# Nanobody design against a cyclic nucleotide-binding domain protein

The target is a cyclic nucleotide-binding domain-containing protein from Bacteroidota, possibly just one domain of it. The site spans helices, strands and loops, and mixes hydrophobic side chains with polar and charged ones.

Target sequence: MHPLLTHITEQINITETEFAQSLEYFEQVHFKKKALVIRADELVDRQFFVLKGCLRSYLLDDQEREHTVQFAIENWWVSDFTAYFTGAKSILYVECLENCVLLSIHKSTLERLYKEVPTLEKFFRRKLENAFVSFQKRIISNLYKTAEERYQEFITNYPNIEQRVRNYQIASYLGITPESLSRIRKMSMNG

Starting nanobody (VHH) sequence: QVQLQESGGGLVQPGGSLRLSCAASGFTISHSEMSWVRQAPGEGREWVSSIVPNDDRTYYADSVKGRFTIARDNVKNTLYLLMDSLKSDDTAVYYCAKLGSGFGGSAQLEYWGQGTQVTVSS

Residues are numbered sequentially along each chain, not by an antibody scheme. Nothing here is measured: both the structures and the outcomes are computed predictions. Each step makes a swap in the best design so far and is compared with that design.

## Step 1: alanine 107 to glycine

Swapping alanine 107 to glycine leaves predicted binding where it is. Ala107, in CDR3, hydrogen bonds through its backbone to target Ser134. Glycine loses that bond and only grazes target Asn157, which suggests the bond is dispensable. Alanine stays.

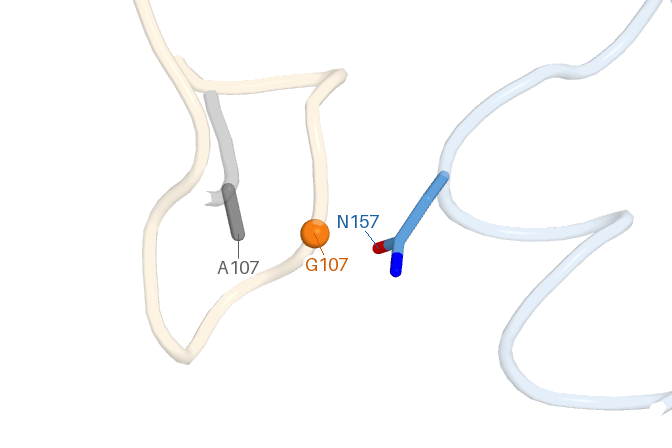
Alanine 107 to glycine near target Asn157, with the old binder laid onto the new pose, the old side chain in gray, the new residue in orange and the target in blue. Here and below, any dashes link polar atoms that lie close in one sampled model; only those that persist from model to model count as bonds in the text.

## Step 2: alanine 107 to tryptophan

With alanine 107 changed to tryptophan, the nanobody is expected to bind much like the best design so far. The backbone bond to target Ser134 gives way to packing against target Trp76. The position seems to accept very different sizes without benefit, and alanine is retained.

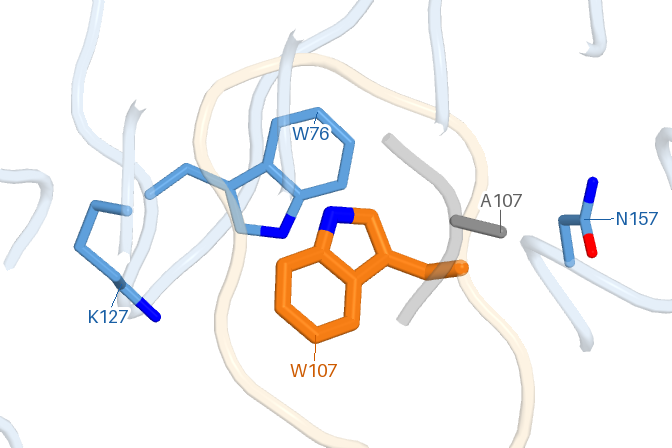
Alanine 107 to tryptophan, with the old binder laid onto the new pose, near target Trp76, Lys127 and Asn157.

## Step 3: proline 53 to serine

For proline 53 to serine, the predicted change in binding is a decrease. Pro53, in CDR2, rests against target Glu74. Serine keeps that contact and adds a hydrogen bond to target Asn75, so the contacts do not explain the loss. Proline, which may hold the loop in a useful shape, stays.

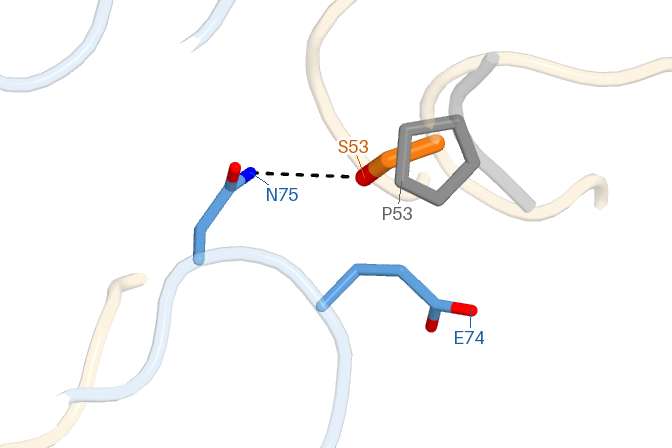
Proline 53 to serine beside target Glu74 and Asn75.

## Step 4: asparagine 54 to isoleucine

On swapping asparagine 54 to isoleucine, modelled binding stays put. This CDR2 asparagine hydrogen bonds to the backbone of target Leu51, whereas isoleucine leans on target Pro3. The nonpolar contact may make up for the polar one. The swap is not kept.

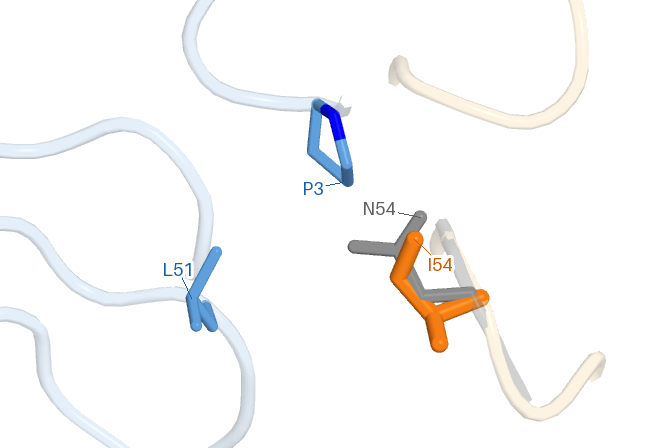
Asparagine 54 to isoleucine near target Pro3 and Leu51.

## Step 5: leucine 99 to methionine

Carrying leucine 99 to methionine, the nanobody is predicted to bind more strongly than the best design so far. Leu99, in CDR3, only brushes target Ile73, Asn157 and Pro159, while methionine packs against Pro159. Its flexible, unbranched side chain probably reaches a surface that leucine fits poorly. Met99 is carried forward.

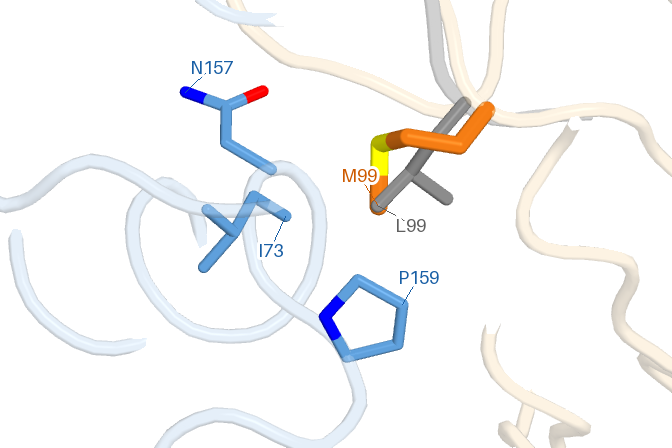
Leucine 99 to methionine among target Ile73, Asn157 and Pro159.

## Step 6: histidine 31 to serine

The computed effect of histidine 31 to serine is a drop in binding. His31, in CDR1, lies against target Met1, His2, Pro3 and Thr6, and hydrogen bonds to Thr6 and the Met1 backbone. Serine keeps the Thr6 contacts and a backbone bond to target Asn75 but loses the rest. It is probably too short to cover the target's N-terminus, and histidine stays.

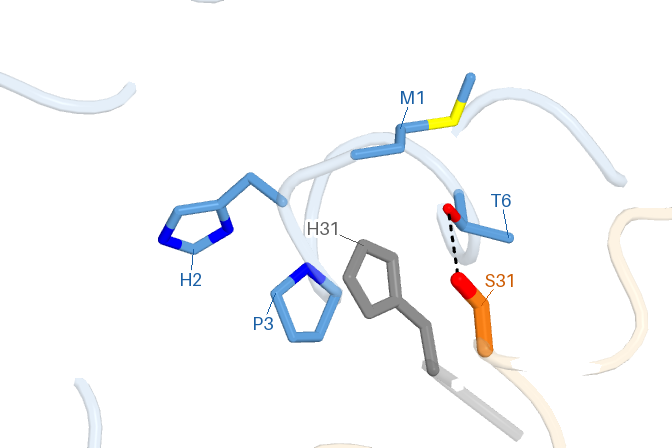
Histidine 31 to serine beside target Met1, His2, Pro3 and Thr6.

## Step 7: valine 52 to leucine

With valine 52 swapped to leucine, predicted binding goes up. Val52, in CDR2, is only marginally in touch with target Glu74, Asn160 and Arg164. Leucine is a carbon longer and settles against Arg164, so the gain plausibly comes from closing a gap. Leu52 joins Met99 in the best design so far.

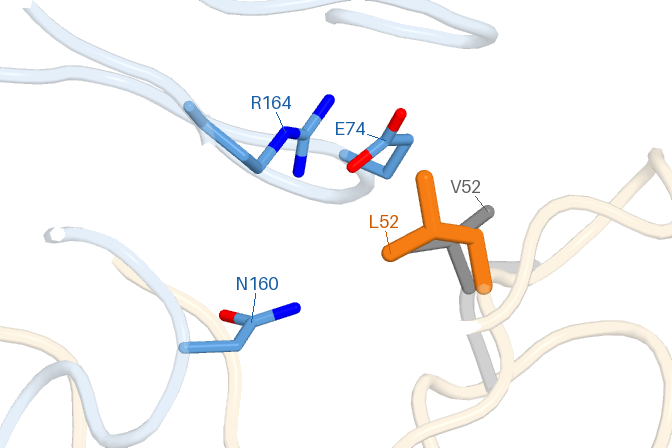
Valine 52 to leucine near target Glu74, Asn160 and Arg164.

## Step 8: histidine 31 to serine, alongside Leu52

Carrying histidine 31 to serine, the updated nanobody is expected to bind about as well as the best design so far. Serine gives up target Met1 and Pro3 and the hydrogen bond to Thr6, keeping the Thr6 packing and its backbone bond to Asn75.

CDR3 contacts also shift. Binder Met99 moves from target Pro159 to Tyr158, binder Ser106 and Leu109 gain hydrogen bonds to target Tyr173 and Asn157 respectively, and binder Gly104 loses its bond to target Gln70. These shifts may offset the cost seen in step 6. Histidine is retained.

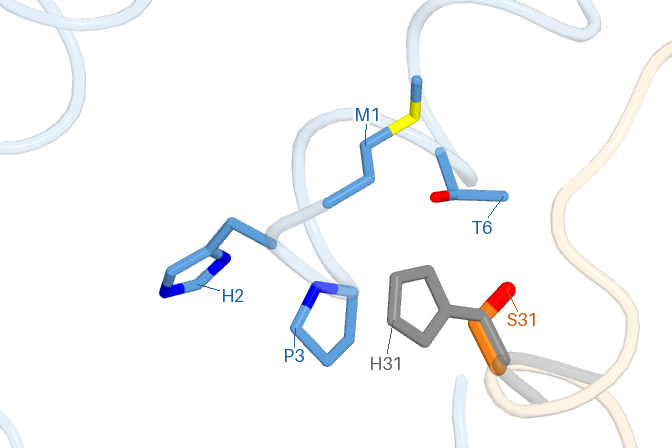
Histidine 31 to serine, shown with target Met1, His2, Pro3 and Thr6.

## Step 9: alanine 107 to glycine, alongside Leu52 and Met99

For alanine 107 to glycine, the predicted change in binding is again negligible. Ala107 now packs against target Trp76, which glycine hardly reaches. Binder Gly104 and Leu109 gain backbone bonds to target Trp77 and Asn157, while residues in and beside CDR2 lose contacts with target Pro3, Gln163 and Arg164. Gains and losses may cancel, and alanine stays.

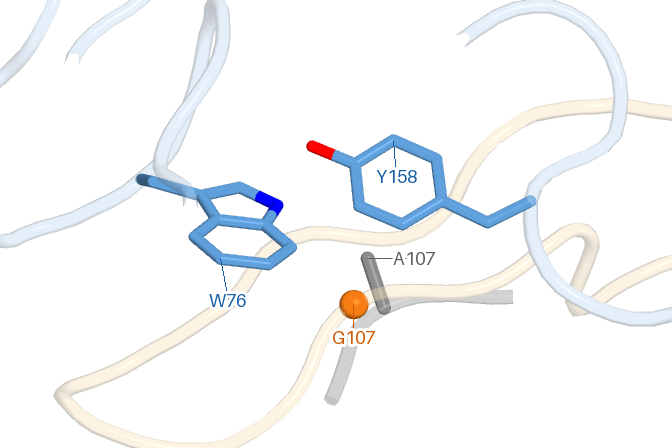
Alanine 107 to glycine near target Trp76 and Tyr158.

## Step 10: serine 101 to histidine

On swapping serine 101 to histidine, modelled binding falls sharply. Ser101, in CDR3, sits against target Asn75 and hydrogen bonds to Lys127. Histidine still touches Asn75, bonds to Lys127 through its backbone, and adds hydrogen bonds to target His7 and Glu10.

Elsewhere, binder Asn54 loses its bond to target Leu51, binder Leu109 leaves target Pro159, and binder Gly104 switches from target Gln70 to Trp77. The ring may disturb the wider fit, though the contacts do not clearly explain so large a loss. Serine stays.

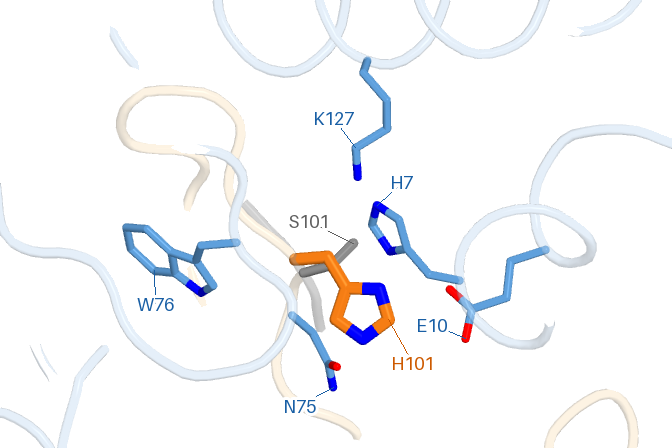
Serine 101 to histidine among target His7, Glu10, Asn75, Trp76 and Lys127.

## Step 11: proline 53 to arginine

With proline 53 changed to arginine, the nanobody is predicted to bind far more weakly than the best design so far. Proline packs against target Glu74, but the arginine variant cannot be placed reliably, so its contacts are unknown. Since serine also loses ground here, proline's compact, rigid ring probably matters. It is retained.

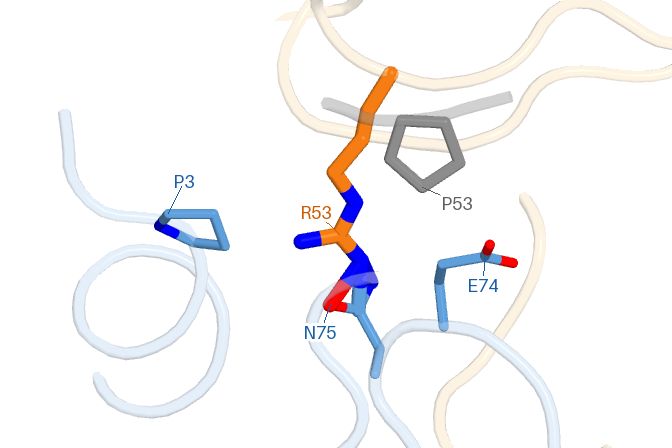
Proline 53 to arginine, shown with target Pro3, Glu74 and Asn75.

## Step 12: serine 50 to arginine

The computed effect of serine 50 to arginine is a large decrease in binding. Ser50, in CDR2, lies against target Asn160. The variant yields no trustworthy pose from which to read contacts. There may be no room for a long, charged side chain here, and serine stays.

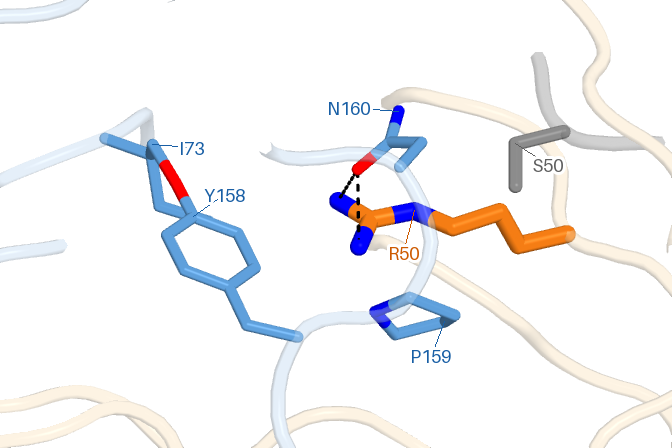
Serine 50 to arginine, shown with target Ile73, Tyr158, Pro159 and Asn160.

## Step 13: phenylalanine 103 to isoleucine

Swapping phenylalanine 103 to isoleucine raises predicted binding. Phe103, in CDR3, occupies a largely hydrophobic patch of target Trp77, Phe81, Phe124, Lys127 and Leu128. Isoleucine keeps all of these except Phe124.

Binder Glu33 gains a salt bridge to target Arg164, plus packing and a hydrogen bond with Tyr158. Binder Tyr59, Tyr60 and Met99 lose contacts with target Arg164, Gln163 and Pro159 respectively. The smaller side chain may let the nanobody settle differently while still covering the patch. Ile103 is carried forward.

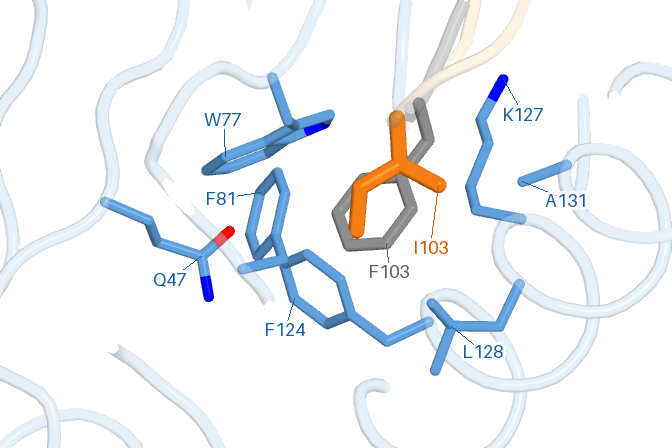
Phenylalanine 103 to isoleucine among target Trp77, Phe81, Phe124, Lys127 and Leu128.

## Step 14: glutamine 108 to leucine

Carrying glutamine 108 to leucine, the nanobody is expected to be a weaker binder than the best design so far. Either side chain at this CDR3 position packs against target Asn157. However, the wider shifts of step 13 reverse: binder Tyr59, Tyr60 and Met99 regain their contacts, while Glu33 loses target Tyr158 and Arg164. This hints that the Glu33 arrangement is the more valuable one. Glutamine stays.

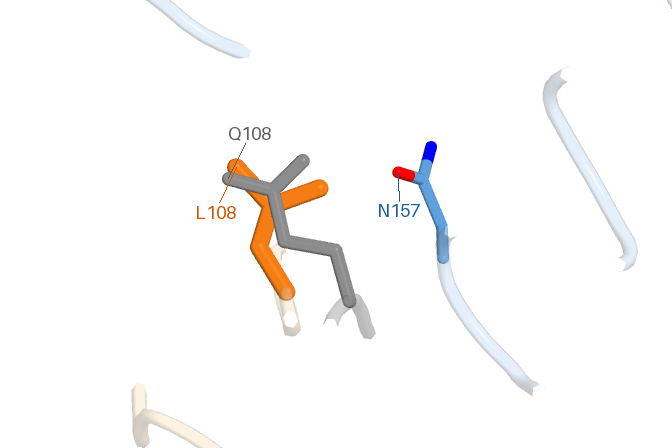
Glutamine 108 to leucine beside target Asn157.

## Step 15: serine 106 to asparagine

For serine 106 to asparagine, essentially no change in binding is predicted. Both residues at this CDR3 position hydrogen bond to target Tyr173 and, through the backbone, to Ser134. Asparagine also packs against Tyr173, and binder Asn54 takes over from Asp55 in contacting target Lys52. The preserved bonds may be what counts, and serine is retained.

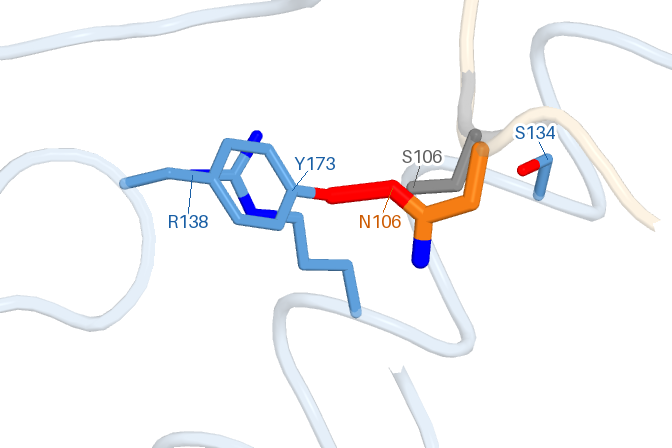
Serine 106 to asparagine near target Ser134, Arg138 and Tyr173.

## Step 16: asparagine 54 to methionine

With asparagine 54 swapped to methionine, modelled binding holds steady. Asn54 now touches target Pro3 as well as bonding to the Leu51 backbone, and methionine keeps only the Pro3 contact. As with isoleucine, the hydrogen bond appears replaceable. The swap is not kept.

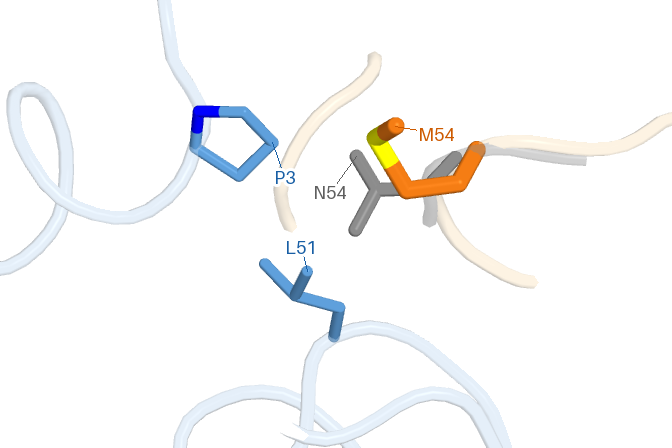
Asparagine 54 to methionine near target Pro3 and Leu51.

## The best design

The best design overall comes from step 13 and combines valine 52 to leucine, leucine 99 to methionine and phenylalanine 103 to isoleucine. It is predicted to bind far better than the starting nanobody, and its interface is modelled with confidence.

Final sequence: QVQLQESGGGLVQPGGSLRLSCAASGFTISHSEMSWVRQAPGEGREWVSSILPNDDRTYYADSVKGRFTIARDNVKNTLYLLMDSLKSDDTAVYYCAKMGSGIGGSAQLEYWGQGTQVTVSS

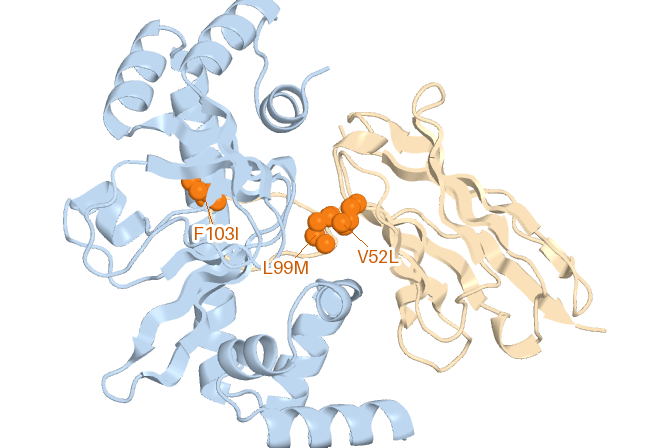
The whole final complex, with the target in pale blue, the binder in pale orange, and binder Leu52, Met99 and Ile103 as orange spheres.

## What this target wants from a binder

The predictions favor modest adjustments of hydrophobic shape: isoleucine at binder position 103 for the patch around target Trp77 and Phe81, methionine at 99 against target Ile73 and Tyr158, and leucine at 52 to reach target Arg164.

Polar contacts surround this packing in the final model. Binder Glu33 pairs with target Arg164, binder Arg57 with target Glu74 and Glu98, and binder Lys98 with target Glu10. Binder Gly102 bonds to the backbone of target Asn75 and Trp77, while binder Trp47 and Tyr59 cover target Asn160 and Gln163. None of these positions is varied, so their importance is inferred.

The predictions also favor keeping the binder's proline at 53, small serines at 50 and 101, and glutamine over leucine at 108. Histidine is the safer choice at 31, although its advantage depends on the rest of the design. Positions 54, 106 and 107 tolerate the swaps tried without gaining from them. The swaps most worth avoiding are arginine at 50 or 53 and histidine at 101, where a bulkier side chain sharply lowers predicted binding.